A nanobody against an Acinetobacter immunity protein domain

An asparagine on a helix near the target's N terminus lay at the centre of this site, its amide suited to both donating and accepting hydrogen bonds. Lysines and an isoleucine shared the helix, and neighbouring strands and loops completed the surface. The target was an Immunity protein 63 domain-containing protein from Acinetobacter, possibly just one domain of it, and the binder was a nanobody of 118 residues. All structures and binding effects described here were estimated by computation, and only experiments could confirm them.

Target sequence: MSLKNLLKIIHDGVIEGVFFDNKQDILILFVRIDYEVRYELVFKGVLEYRVLDFGKQNIISRVINYQKDNFCHDEIFELLKWVSSNSDSSTYWSNDELRKIVEKIKSNDLALLYMEPSAGAEIVILFSDCTVKMRN

Starting nanobody: QVQLQESGGGLVQAGGSLRLSCAGSGRITSDYFVAWFRQAPGKEREFVSSIEWDNGKTVYRDSVKGRFTIARDNAANAVYLQMNSLKPEDTAVYYCAALSVDSDDDYWGQGTQVTVSS

Residues were numbered sequentially along each chain, without an antibody numbering scheme. In the starting model, the nanobody's CDR3 loop ran along the target's N terminus, and the backbone of S100, S103 and D105 hydrogen-bonded to that asparagine, N5. The nanobody's framework also took part, with F37 and W108 against target K8, F47 against target I9, and R61 hydrogen-bonded to target H11. This sequence served as the initial working design, and each mutant was made from, and compared with, the working design of the moment.

The first mutant combined S50Q in CDR2 with D105S in CDR3. S50 had grazed target I9, while D105 had bonded to target N5 through its backbone. Predicted affinity decreased, and the mutant could not be placed reliably on the target. Glutamine may have been too long and polar beside an isoleucine, or the aspartate may have helped shape the loop, but the two effects could not be separated.

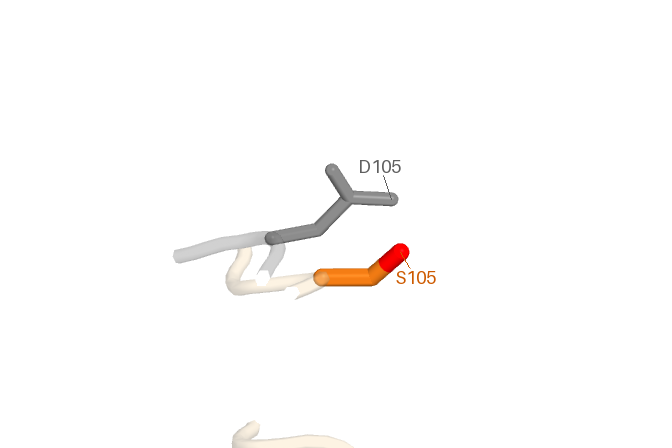
Close-up of D105S, with the old side chain in gray and the new one in orange; target residues, blue in other close-ups, are too distant to be drawn. The close-ups each come from a single predicted structure, whose polar contacts are dashed; only those that persist from model to model count as bonds in the text.

K57A was paired with S100P. K57, in CDR2, had lightly touched target E36 and V37, and S100 had made a backbone hydrogen bond to target N5. The pair was predicted to diminish binding, and the resulting geometry was uncertain. Proline restricts the main chain and lacks an amide hydrogen, which could have disturbed the loop, although removing a positive charge near the target's glutamate might also have mattered.

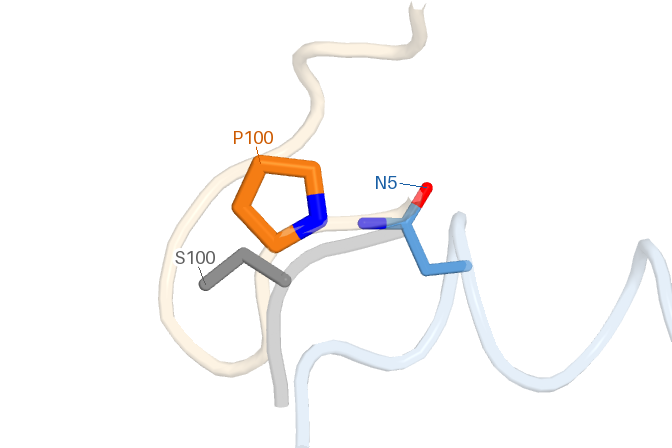
Close-up of S100P with target N5.

D104E lengthened an acidic CDR3 side chain that had hydrogen-bonded to target S2 and rested against target K4. Predicted binding was weaker, with no dependable model of the new contacts. Since the charge was retained, the likely issue was reach: an extra methylene could have carried the carboxylate past its partner.

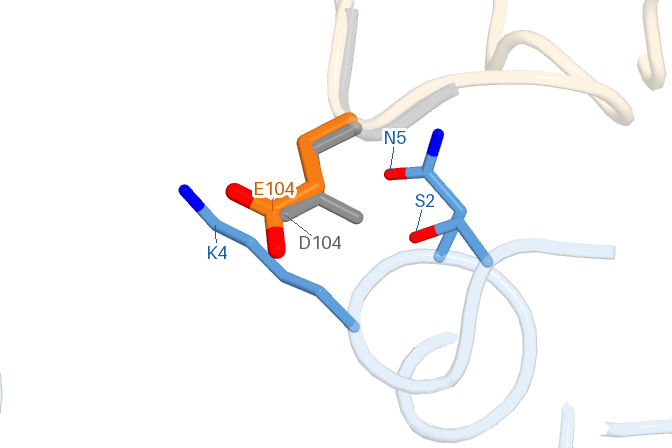
Close-up of D104E with target S2, K4 and N5.

L99F put an aromatic ring in place of a CDR3 leucine that had lain against target N5 and K8. Predicted affinity fell. The position of the mutant on the target was unresolved, but a rigid, larger ring may have fitted poorly against the helix.

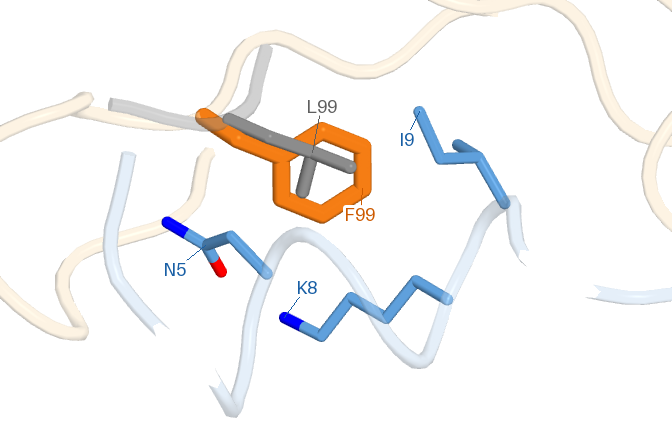
Close-up of L99F with target N5, K8 and I9.

Another mutant joined L99I to D104S, altering both the leucine beside target N5 and K8 and the aspartate beside target S2 and K4. Together they were predicted to diminish binding, and no trustworthy arrangement emerged. Isoleucine matches leucine in size but branches nearer the backbone, while serine gives up the negative charge. Either difference could have been responsible.

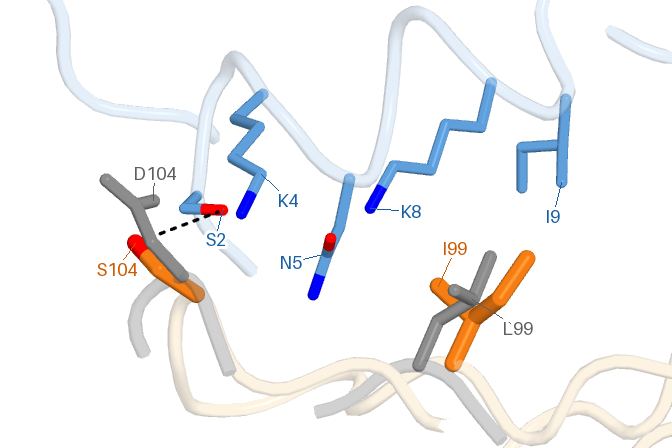
Close-up of L99I and D104S with target S2, K4, N5, K8 and I9.

T58D was then combined with D104E. T58, in CDR2, had made marginal contact with target D34, and D104 had been the partner of target S2 and K4. Predicted binding weakened, and the contacts could not be assigned. An aspartate near the target's own might have been repelled, but D104E had been unfavourable alone, so the cost of T58D remained unknown.

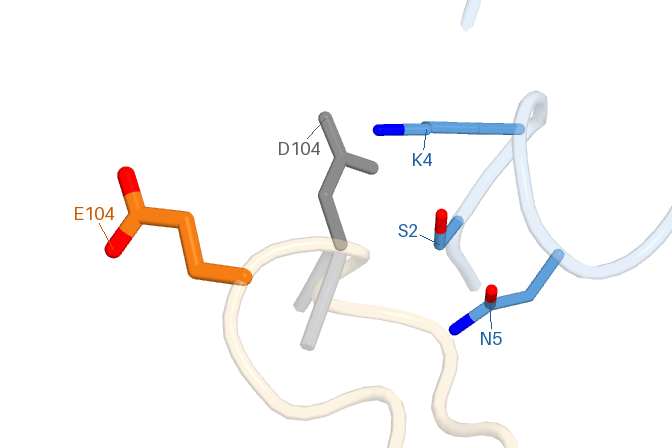
Close-up of D104E with target S2, K4 and N5, the mutant laid onto the earlier design's pose.

D104S was also examined by itself, removing the carboxylate that had met target S2 and K4. Predicted affinity decreased, again without a reliable structure. With both a longer acid and a shorter neutral residue faring worse, the position appeared to depend on aspartate's combination of length and charge.

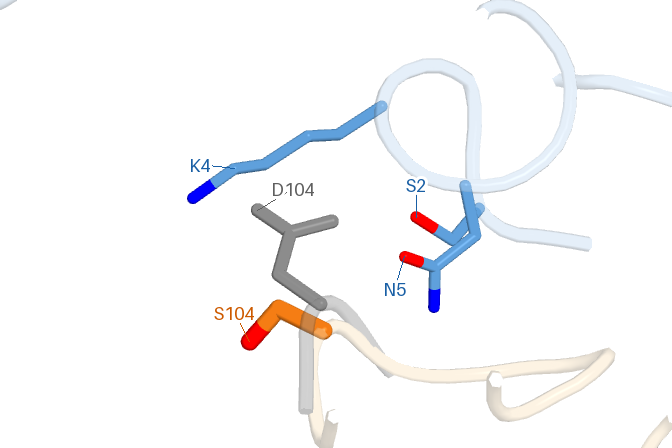
Close-up of D104S with target S2, K4 and N5, the mutant laid onto the earlier design's pose.

L99Q substituted a polar amide for the leucine next to target N5 and K8. The replacement was predicted to diminish binding and left the docking geometry in doubt. Although both target residues end in polar groups, the lysine has a long hydrocarbon stem, and leucine probably made the better surface against it.

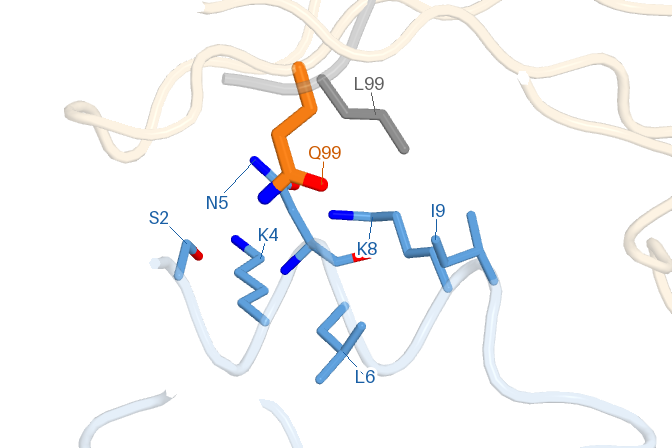
Close-up of L99Q with target residues including N5, K8 and I9, the mutant laid onto the earlier design's pose.

F33K and V59D introduced charges at two nonpolar positions. F33, in CDR1, had covered target M1, N5 and I9, and V59, in CDR2, had leaned on target I33. Predicted binding was weaker, and the complex could not be modelled with confidence. Burying a charge against nonpolar side chains costs its hydration, a plausible penalty at either position, though neither was tested alone.

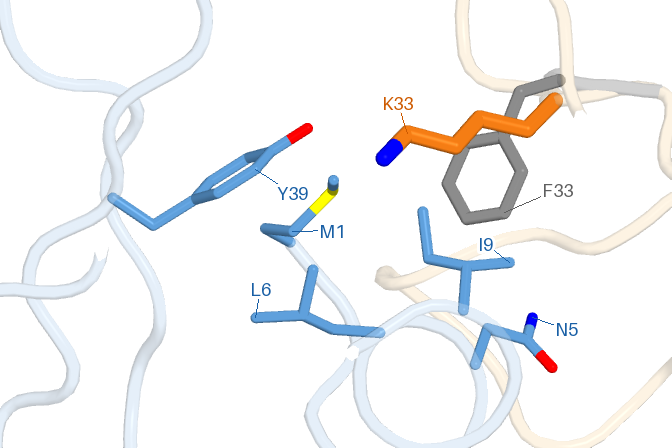
Close-up of F33K with target residues including M1, N5 and I9, the mutant laid onto the earlier design's pose.

S50V placed a small branched hydrocarbon where serine had just reached target I9. Predicted affinity was essentially unchanged, and the starting sequence remained the working design. No firm picture of the valine's contacts was available, and its nonpolar character brought no evident benefit.

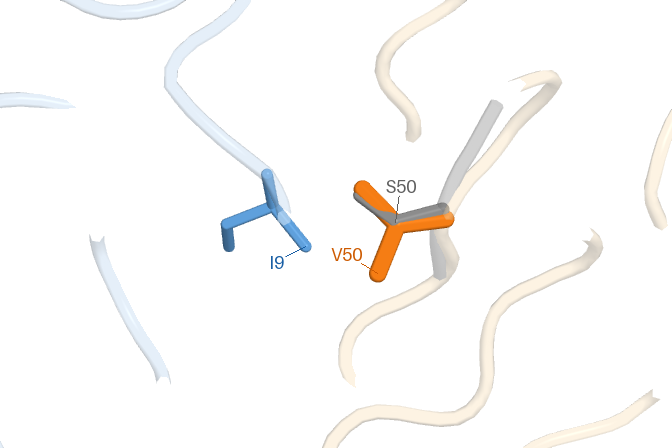
Close-up of S50V with target I9.

S100E added length and charge to a residue whose backbone had bonded to target N5. Binding was predicted to be weaker, and the mutant's placement was uncertain. Because the original bond came from the main chain, glutamate had no obvious interaction to inherit and may simply have crowded the loop.

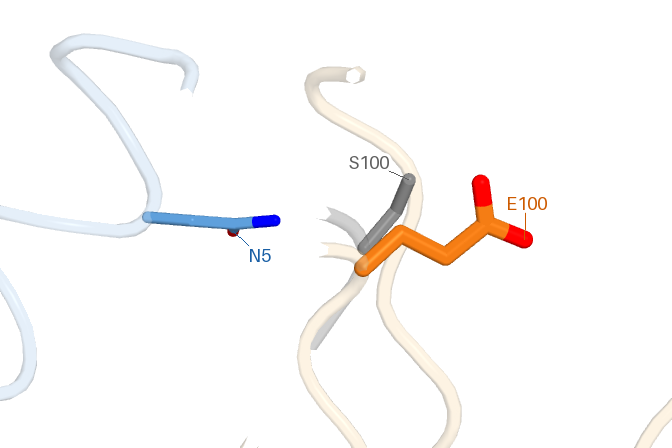
Close-up of S100E with target N5.

L99G removed the side chain that had rested on target N5 and K8. Predicted affinity decreased, with no credible model to show the consequences. Lost packing and a looser loop were both possible causes. Along with the phenylalanine and glutamine mutants, this suggested a need for a nonpolar residue of intermediate size.

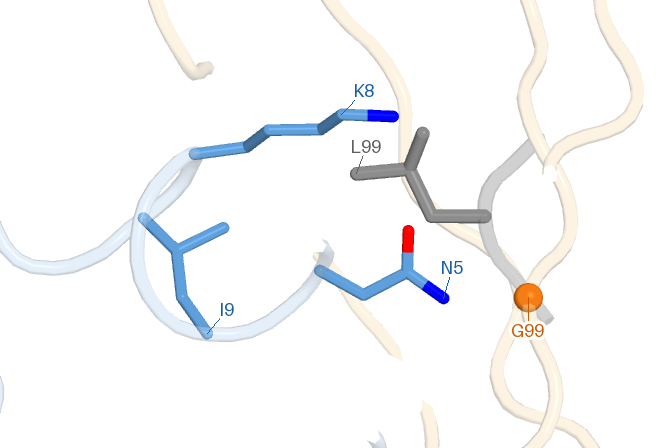
Close-up of L99G with target N5, K8 and I9.

E52F exchanged a CDR2 glutamate, which had touched target M134, for an aromatic residue. Predicted affinity increased, and this mutant became the working design. F52 lay against target I9 and V37 instead, and the nanobody's K57 gained a hydrogen bond to the backbone of target E36. The ring probably suited this hydrophobic patch better than a carboxylate, particularly with acidic target residues nearby.

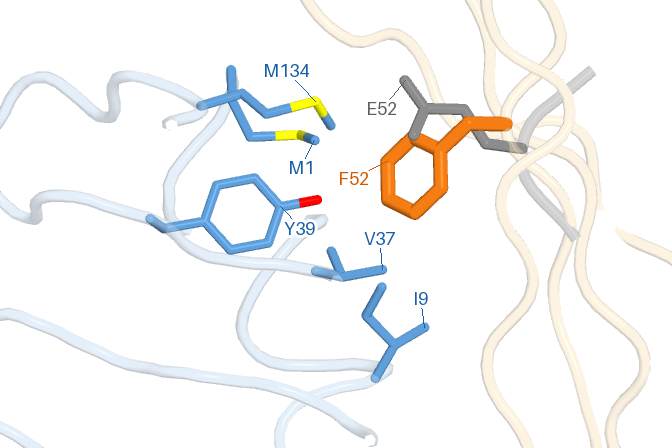
Close-up of E52F with target M1, I9, V37, Y39 and M134.

On that background, L99V was combined with D106S. L99 had contacted target N5 and K8, and D106, also in CDR3, had formed a salt bridge with the same lysine. Predicted binding was much weaker, and no convincing complex was obtained. The mutant may have lost both packing against the lysine's stem and attraction to its tip, although the share of each replacement was unknown.

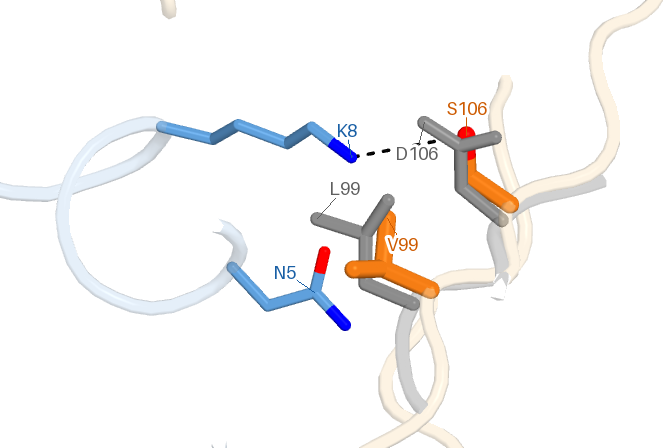
Close-up of L99V and D106S with target N5 and K8.

S50A and D106E were introduced together, changing the serine at the edge of target I9 and the aspartate paired with target K8. The combination was predicted to boost binding, and both replacements joined E52F in the working design. A50 still only brushed I9, whereas E106 formed salt bridges with both K4 and K8 of the target. These lysines lie one helical turn apart, and the longer acid apparently reached between them. That offered a likely explanation, but a contribution from the alanine could not be excluded.

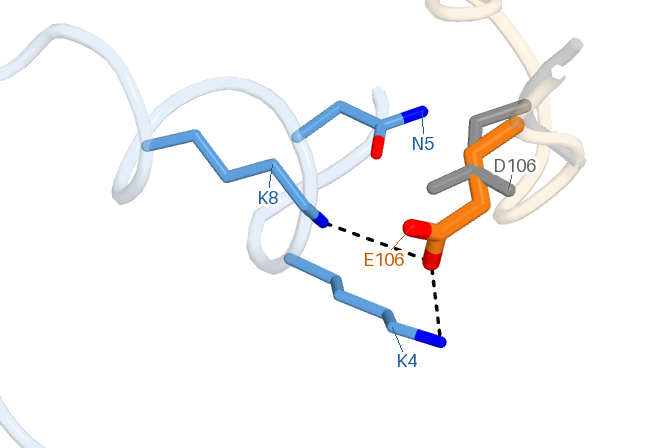
Close-up of D106E with target K4, N5 and K8.

S100G stripped the side chain from the serine whose backbone had bonded to target N5. Predicted binding was stronger, and the replacement was kept. G100 preserved that bond, and the nanobody's D102 gained a hydrogen bond to the backbone of target M1. Meanwhile its V101 lost contact with M1, and its Y60 lost a backbone hydrogen bond to target D34 that had been present in the working design. This mixed exchange did not itself explain the gain. Glycine may have let the loop settle in a way that serine, glutamate and proline hindered.

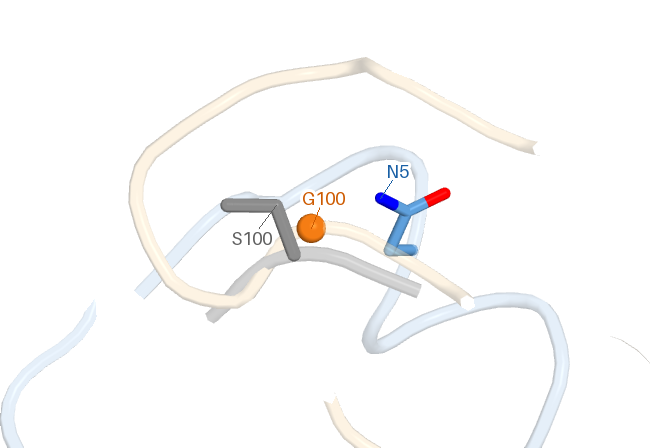
Close-up of S100G with target N5.

This mutant, carrying S50A, E52F, S100G and D106E, was the best design overall. Its predicted binding was far stronger than that of the starting nanobody, although its modelled interface was only moderately certain.

Final nanobody: QVQLQESGGGLVQAGGSLRLSCAGSGRITSDYFVAWFRQAPGKEREFVSAIFWDNGKTVYRDSVKGRFTIARDNAANAVYLQMNSLKPEDTAVYYCAALGVDSDDEYWGQGTQVTVSS

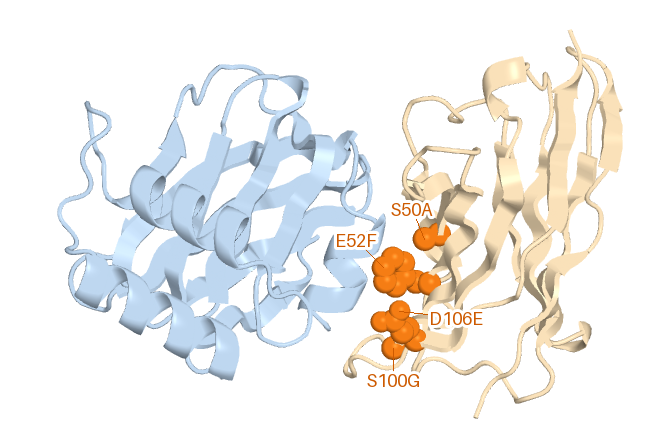
The whole final complex, with the target in pale blue, the nanobody in pale orange and the side chains that differ from the start as orange spheres.

The predictions favoured a binder that presented CDR3 backbone to target N5, with glycine at position 100 and leucine at 99 against target N5 and K8. The two acidic positions preferred different lengths: aspartate at 104 for target S2 and K4, and glutamate at 106, tested only alongside S50A, for target K4 and K8. Around target I9, the favoured surface was nonpolar, comprising the nanobody's F33, F47 and F52 and a small residue at 50. Its V59 covered target I33, and its K57 reached the backbone of target E36. The predictions argued against a larger, smaller or polar residue at 99, glutamate at 100, and either lengthening or neutralising D104. On the less direct evidence of paired replacements, they also discouraged proline at 100, loss of the acid at 106, and charges at 33 and 59.